Interviewer: The target is a BlaI/MecI/CopY family transcriptional regulator from Butyrivibrio, with this sequence: MKSYSLNTREKTIMELLWSSDTGLTSIEMLNKLDDADWNKLNIFRTINSLIDKDLIKVSGFEQYNTQYARRFTYSITQEEYAARLLEAGGLTFRSLGNIAMAMIKNDGDEDEDSREELIESLQEIIDNLKKESSEKNKQER

The starting nanobody, numbered sequentially along its chain, is: EVQLVESGGGLVQTGDSLRLSCAASGSGVEDYVLAWFRQAPGKQRELVARVSDDESTKYADFAKVRFTISRDTAKQTVYLQMSSLRPEDTAVYYCAVQTPEYEYWGQGTQVTVSS

The predicted pose of the binder on its target:
């Protein structure tokens, strides 16, 4: 059974990749992190650990003669990863509405502007759920 | 920089065994992942097997039973022992090193399995 728990280095790399649309080579990751605690070997080991967990994949290559810099991207989205963590904790898709409500209520402030933002966020969630349900029914027809 | 030299290819008959060798040179090779890939005519290059620095291995499904990868850290050499060879194993076999920055491939060695 694969672990969905990530150590600090693994979290850092996943967050970097989830914020990237095109994927990154290891050197590009190093440059973006710009942190003395990262080096080529520990990023390599972190990448290999994430590959073993099926959380990232090779998405392409940058070729130079007989050597190829691997480009990596996520295999699952941040939302998919969060859903897996929730399921491992015993929550299912039937809890989704309650979780969304709790997140929205916890993010809310008590002033009137924050309440209006919360209402708009709730409406967007409702609209998205309705859109997904309509699209699913069309495909089943 | 890493350099790779494959050897051991050739023409064999169905059912034969063959051992491929790949000498890797370069600083730090003992810490890297060594692998074999193959490419049949008209097909894309595919992983056959890989072996990590702690000697853990992974195999493609077609290779799990018939092929064994191993490494000799003192010689910086990776081997692919192939048994019960079949005509569909005919391909150019490439040695590879996966490093933090690059994946390096050798020039390949031809394996041809006649019926």
């Amino acid at each position: 059974m694969k672990s969905y728990s990530l150590n600090t280095r693994e979290k850092t790399i996943m967050e970097l990749l989830w914020s990237s649309d095109t994927g990154l080579t290891s050197i590009e990751m190093l440059n973006k992190l710009d942190d003395a605690d990262w080096n080529k070997l520990n990023i390599f080991r972190t990448i290999n650990s994430l590959i073993d967990k099926d959380l990232i994949k090779v998405s392409g290559f940058e070729q130079y003669n007989t050597q190829y810099a691997r480009r990596f991207t996520y295999s699952i989205t941040q939302e998919e990863y969060a859903a897996r963590l929730l399921e491992a904790g015993g929550l299912t898709f039937r809890s989704l509405g309650n979780i969304a409500m709790a997140m929205i209520k916890n993010d809310g402030d008590e002033d009137e502007d924050s309440r209006e933002e919360l209402i708009e966020s709730l409406q967007e969630i409702i609209d998205n759920l309705k859109k997904e349900s309509s699209e699913k029914n069309k495909q089943e027809r | 920089e890493v350099q790779l030299v494959e050897s051991g290819g050739g023409l064999v008959q169905t059912g034969d065994s063959l051992r491929l060798s790949c000498a890797a040179s370069g600083s730090g090779v003992e810490d890297y992942v060594l692998a074999w890939f193959r490419q049949a005519p008209g097909k894309q290059r595919e992983l056959v097997a890989r072996v990590s620095d702690d000697e853990s291995t992974k195999y493609a499904d077609f290779a799990k039973v018939r092929f064994t990868i191993s490494r000799d850290t003192a010689k910086q050499t990776v081997y692919l022992q192939m048994s019960s060879l079949r005509p569909e194993d005919t391909a150019v076999y490439y040695c590879a090193v996966q490093t933090p920055e690059y994946e390096y491939w050798g020039q390949g060695t031809q394996v041809t399995v006649s019926s």

Designer: Every structure and binding effect here is a computed prediction, not a measurement.

Interviewer: I need a binder at least as good as the starting design. Does Y102T, in CDR3, clear that bar?

Designer: No, it is predicted to fall short. The binder's Y102 rests against target strand residues Q67, Y68 and A69. With threonine, the model finds no reliable binding arrangement. A short side chain probably cannot cover the surface that the ring does.

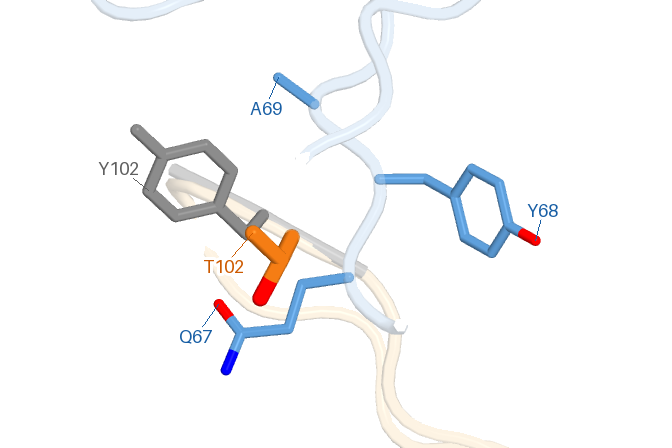
Y102T is shown beside target Q67, Y68 and A69, with the old side chain gray, the new one orange and target residues blue. Each close-up shows one of several predicted models, with close polar atoms joined by dashes; only those that persist from model to model count as bonds in the text.

Interviewer: Is the E103Q version, also in CDR3, a better binder than the starting design?

Designer: Yes, it is predicted to be better, and it becomes the current lead. Glutamine keeps the backbone-to-backbone hydrogen bond with target Y68 and adds packing against F61 and R70. Elsewhere, the binder's K58 settles against target I51 and D52. A neutral amide may be easier than a carboxylate to tuck beside the F61 ring.

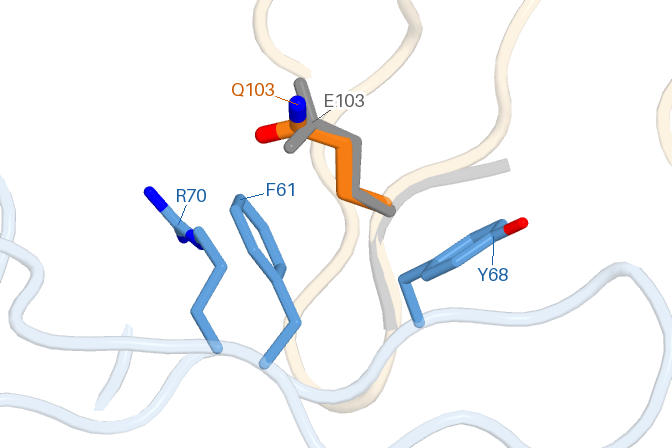
E103Q is shown with target F61, Y68 and R70.

Interviewer: Do Q98Y, E101Y and Y102V together weaken the interaction?

Designer: Yes, the predicted interaction weakens greatly. In the current lead, Q98 hydrogen-bonds to target R70, E101 touches I27 and forms a salt bridge with K40, and Y102 lies along Y64 and Q67 through A69. The candidate cannot be placed with confidence. Losing the ring at 102 echoes Y102T, but any of these CDR3 mutations could contribute.

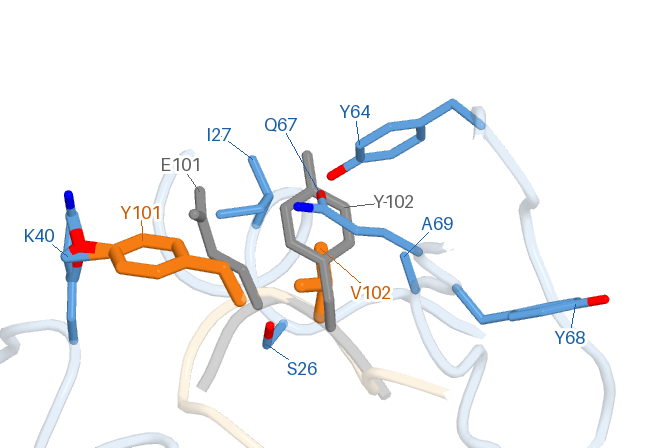
E101Y and Y102V are shown with target residues including I27, K40, Y64 and Y68.

Interviewer: Does Q98M with Y104W weaken or strengthen the association?

Designer: It weakens it sharply in the prediction, leaving the binding geometry uncertain. The binder's Q98 and Y104 each combine packing with a hydrogen bond, to target R70 and Q67 respectively. Methionine lacks the amide and tryptophan lacks the hydroxyl, so lost polar pairing is plausible, though I can't separate their effects.

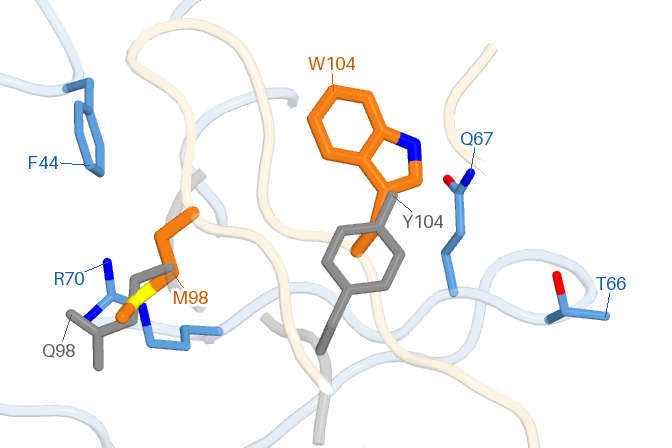
Q98M and Y104W are shown with target F44, T66, Q67 and R70.

Interviewer: Would you expect T99S with P100F to help CDR3 engage the target?

Designer: Yes, it should help, and this candidate becomes the current lead. The binder's P100 packs against target K40 and F44, with a backbone hydrogen bond to S26. Phenylalanine keeps all that and extends its packing to S26, I27, L30 and I43, a largely hydrophobic patch on the helices. Position 99 only grazes target F44 and R70 either way. The ring looks like the source of the gain, although this pair cannot establish that. The binder's E101 loses its salt bridge to K40 along the way.

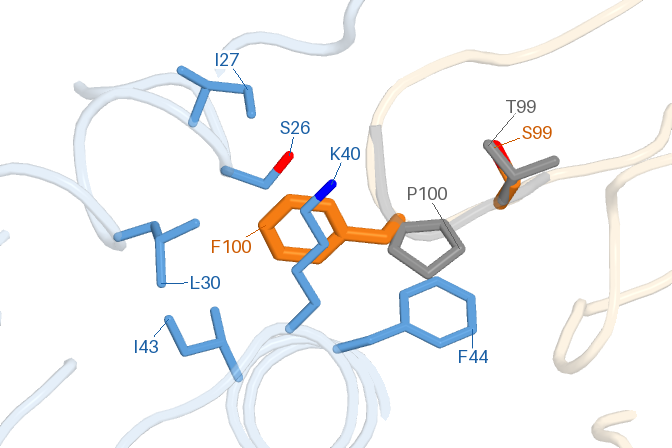
P100F and T99S are shown with target S26, I27, L30, K40, I43 and F44.

Interviewer: Does a candidate with F100L, E101I and Y104G at least match the current lead?

Designer: No, it is predicted to fall far short, and no dependable complex emerges. It removes the binder's ring from the helical patch, replaces the glutamate against target I27, and deletes the side chain that bonds to Q67. Glycine may also loosen CDR3. The blame cannot be assigned to one mutation.

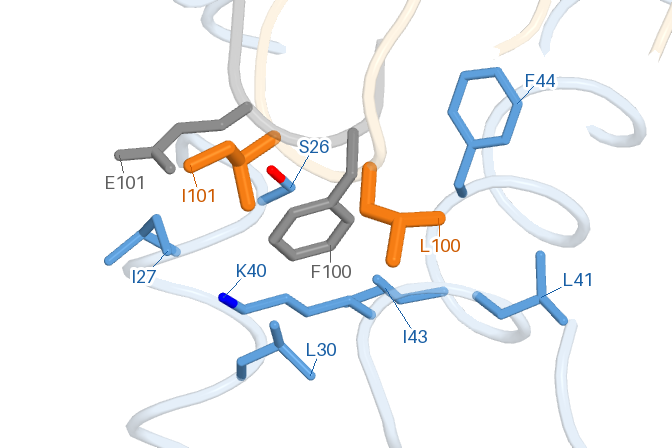
F100L and E101I are shown with target residues including I27, L30, K40 and F44.

Interviewer: Is V33L, in CDR1, a better binder than the current lead?

Designer: No, it is a much poorer one by prediction. The binder's valine packs against target F44, while leucine touches both F44 and N48. Extra contact is not necessarily useful: leucine may crowd the polar amide of N48 without offering it a hydrogen bond.

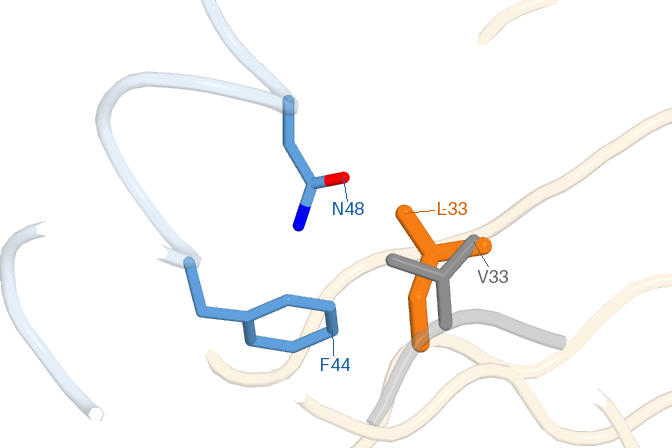
V33L is shown with target F44 and N48.

Interviewer: Does R50Y, in CDR2, weaken the interaction?

Designer: Yes, the modelled interaction is far weaker, with no trustworthy placement. The binder's R50 hydrogen-bonds to target N48, packs against I51 and makes a salt bridge with D52. Tyrosine would remove a repulsion from nearby target R70, but it also gives up the charge that pairs with D52, which may matter more.

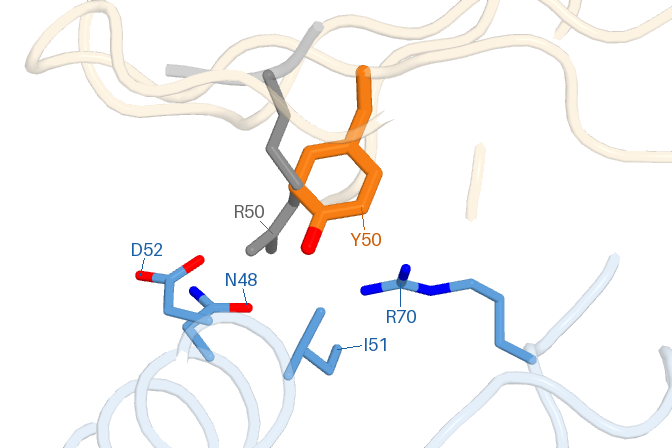
R50Y is shown with target N48, I51, D52 and R70.

Interviewer: Do K58R and S99M weaken or strengthen the association?

Designer: They are predicted to weaken it severely, and the binder's position becomes uncertain. In CDR2, K58 lies against target I51 and D52 and forms a salt bridge with D54. In CDR3, S99 hardly reaches the target. Arginine preserves the charge, so shape or added bulk at either position may be the problem, but the contacts don't settle it.

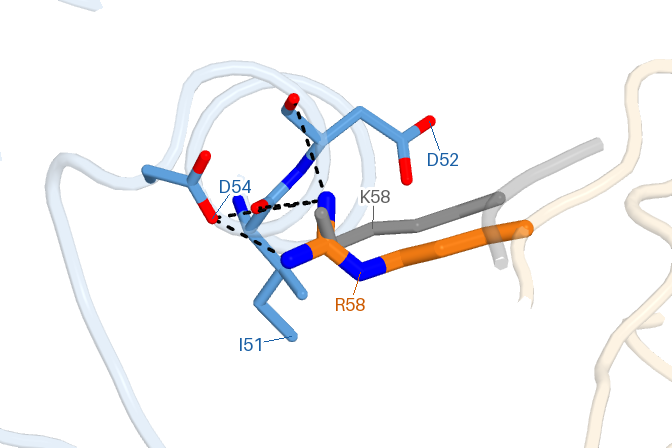
K58R is shown with target I51, D52 and D54.

Interviewer: Would you expect F100P with Q103M to help engagement?

Designer: No, it should hinder it greatly. Restoring proline removes the binder's ring from the patch around target L30 and I43, while methionine replaces a polar amide beside R70. Either could hurt, and without a convincing modelled complex I can't say which contacts survive.

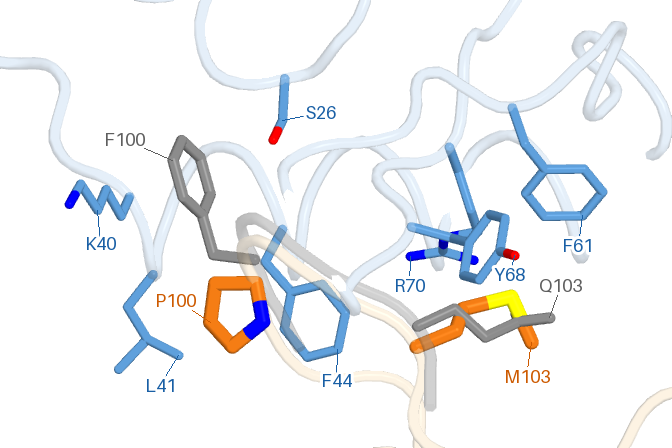
F100P and Q103M are shown with target residues including K40, F44, F61 and R70.

Interviewer: Does F100A alone hold up against the current lead?

Designer: No, it is predicted to fall short. Alanine retains the backbone hydrogen bond to target S26 and touches K40 and F44, but loses the packing on S26, I27, L30 and I43. The binder's E101 regains its salt bridge to K40, which is not enough to compensate. This single mutation supports a contribution from the phenylalanine ring itself.

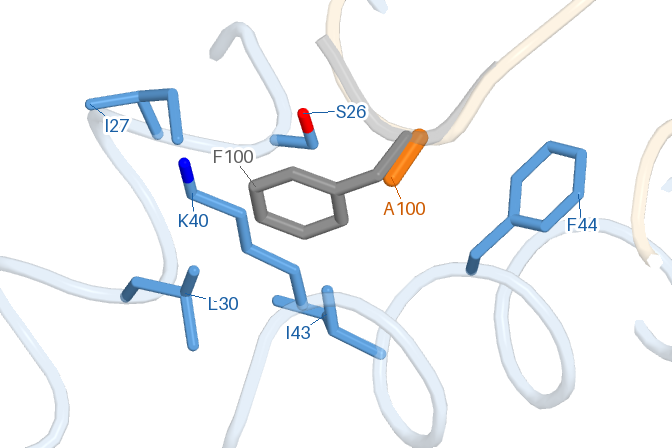
F100A is shown with target S26, I27, L30, K40, I43 and F44.

Interviewer: Is the Y102Q version a better binder?

Designer: No, it is predicted to be far poorer. Glutamine keeps contact with target Q67 but loses Y68 and A69, even as the salt bridge from binder E101 to target K40 returns. Together with threonine's result, this suggests the strand needs a broad aromatic face against it.

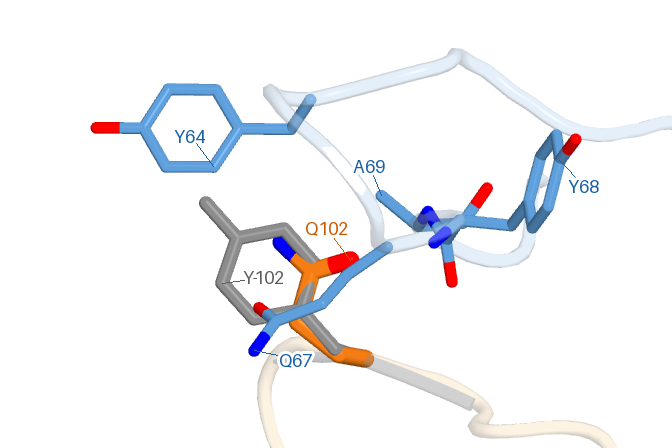
Y102Q is shown with target Y64, Q67, Y68 and A69.

Interviewer: Does V33S weaken the interaction?

Designer: Yes, the computed interaction weakens. Serine gains a hydrogen bond to target N48 but gives up valine's packing on F44. The binder's R50 also adds contacts with N48 and escapes the charge of target R70. Those gains apparently do not repay the lost contact with the F44 ring.

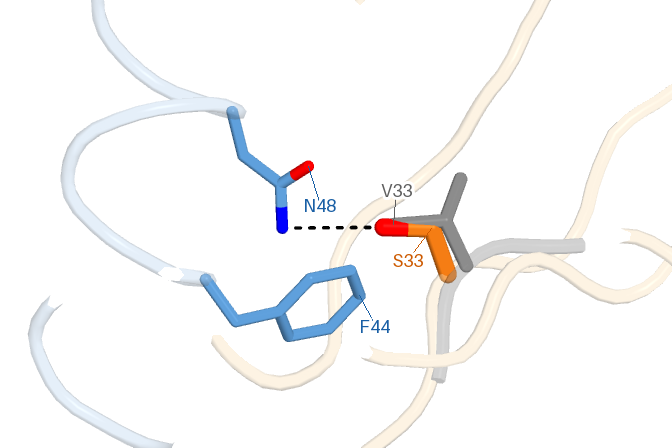
V33S is shown with target F44 and N48.

Interviewer: Do Q98E, F100P and Q103E weaken or strengthen the association?

Designer: They weaken it greatly in the prediction. The binder's E98 trades a hydrogen bond for a salt bridge with target R70, and E101 again pairs with K40. E103 keeps the backbone bond to Y68 and packs against F61 and R70, while proline covers less of the helical patch. Two of these mutations reverse changes from earlier gains, so Q98E cannot be judged separately. The added salt bridges do not rescue the combination.

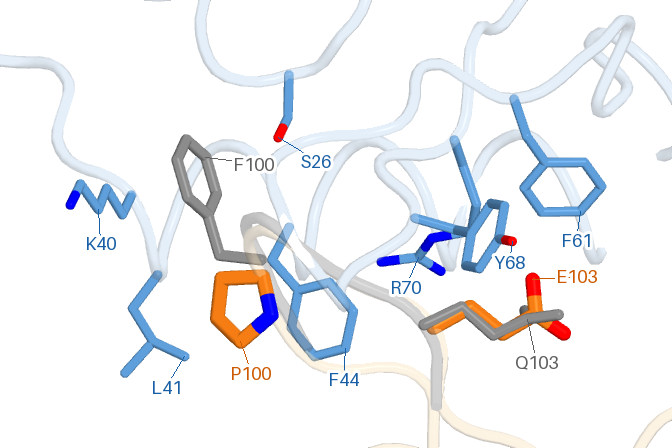
F100P and Q103E are shown with target residues including K40, F44, F61 and R70.

Interviewer: Would you expect V33N to help engagement?

Designer: Yes, it should help, and this candidate becomes the current lead. Asparagine packs against target F44, as valine does, and hydrogen-bonds to N48, as serine does. Leucine reaches both but cannot make that bond, so the combination probably explains the gain. Meanwhile, the binder's R50 loses its contacts with N48 and I51, along with its unfavorable closeness to target R70.

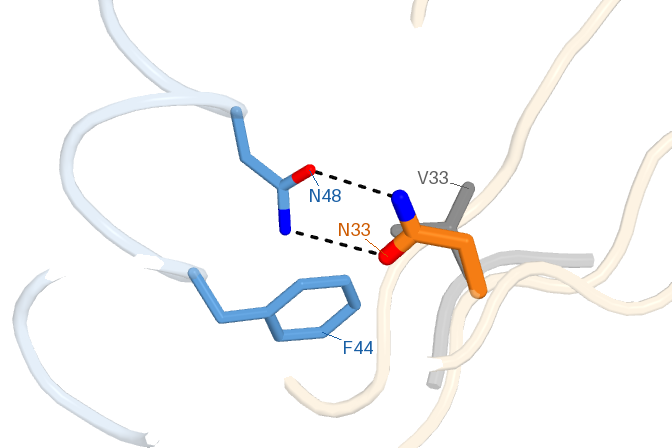
V33N is shown with target F44 and N48.

Interviewer: Does a candidate with Y32W, S52T and Y102W meet the bar set by the current lead?

Designer: Yes, it is predicted to surpass it and takes over as the current lead. In CDR1, position 32 only brushes target F44 before and after. In CDR2, threonine packs against N48, which serine scarcely reaches. In CDR3, W102 covers the same target residues as tyrosine, Y64 and Q67 through A69, with a larger ring system. The binder's S56 also gains a hydrogen bond to D52, while its Q103 loses contact with R70. Closer packing may explain the gain, but no mutation earns individual credit.

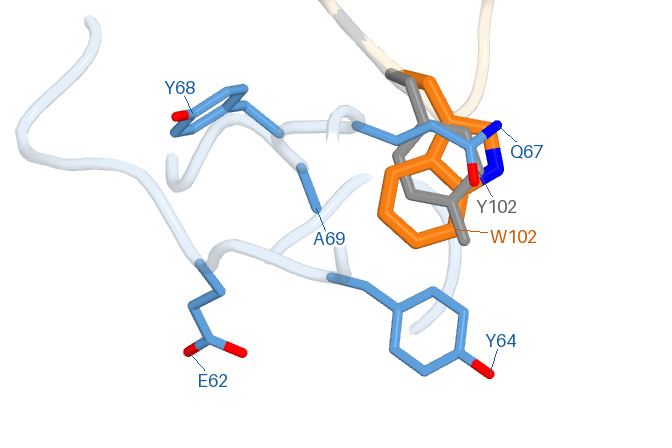
Y102W is shown with target E62, Y64, Q67, Y68 and A69.

Interviewer: Is the Q103R version a better binder than that?

Designer: No, it is predicted to be much poorer. Arginine keeps the backbone bond to target Y68 and packs against F61 and Y68, but puts a positive charge near R70, a likely repulsion. The binder's Q98 gains contact with F44, yet its T52, S56 and W105 lose contacts with target N48, D52 and F61 respectively, suggesting a wider shift.

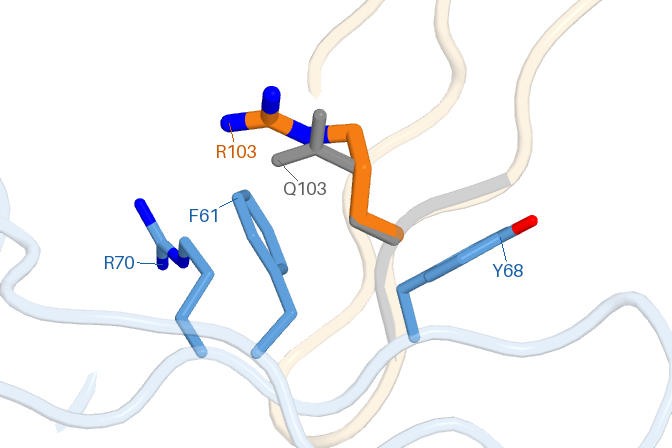
Q103R is shown with target F61, Y68 and R70.

Interviewer: Which design comes out best overall?

Designer: The one carrying Y32W, V33N, S52T, T99S, P100F, Y102W and E103Q. It is predicted to bind far better than the start, with a confidently modelled interface. Its sequence is: EVQLVESGGGLVQTGDSLRLSCAASGSGVEDWNLAWFRQAPGKQRELVARVTDDESTKYADFAKVRFTISRDTAKQTVYLQMSSLRPEDTAVYYCAVQSFEWQYWGQGTQVTVSS

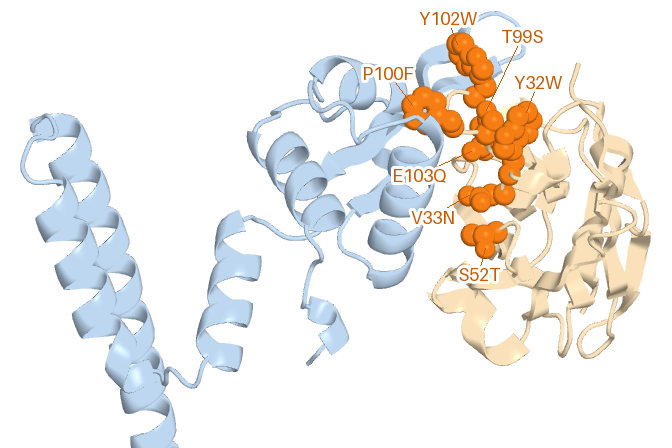
The whole final complex is shown with the target pale blue, the binder pale orange and side chains that differ from the start as orange spheres.

Interviewer: What does this target want from a binder?

Designer: The predictions favor aromatic side chains at two CDR3 positions: phenylalanine at 100, against the target's helical patch around I27, L30, I43 and F44, and tyrosine or tryptophan at 102, along Y64 and Q67 through A69. At binder position 103, they favor neutral glutamine, its backbone paired with target Y68. At 33, they favor asparagine, which both touches F44 and hydrogen-bonds to N48.

Around that core, the best design keeps salt bridges from its R50, D53 and K58 to target D52, R45 and D54 respectively. Its Q98 and Y104 hydrogen-bond to R70 and Q67, and its framework W105 packs against F61 and Y68. Of these supporting residues, only R50 is tested alone.

The predictions disfavor shrinking the binder's rings at 100 or 102, leucine or serine at 33, tyrosine at 50 and positive charge at 103. They also caution against trading broad packing for a salt bridge, since the one between binder E101 and target K40 returns in several poorer candidates and is absent from the best.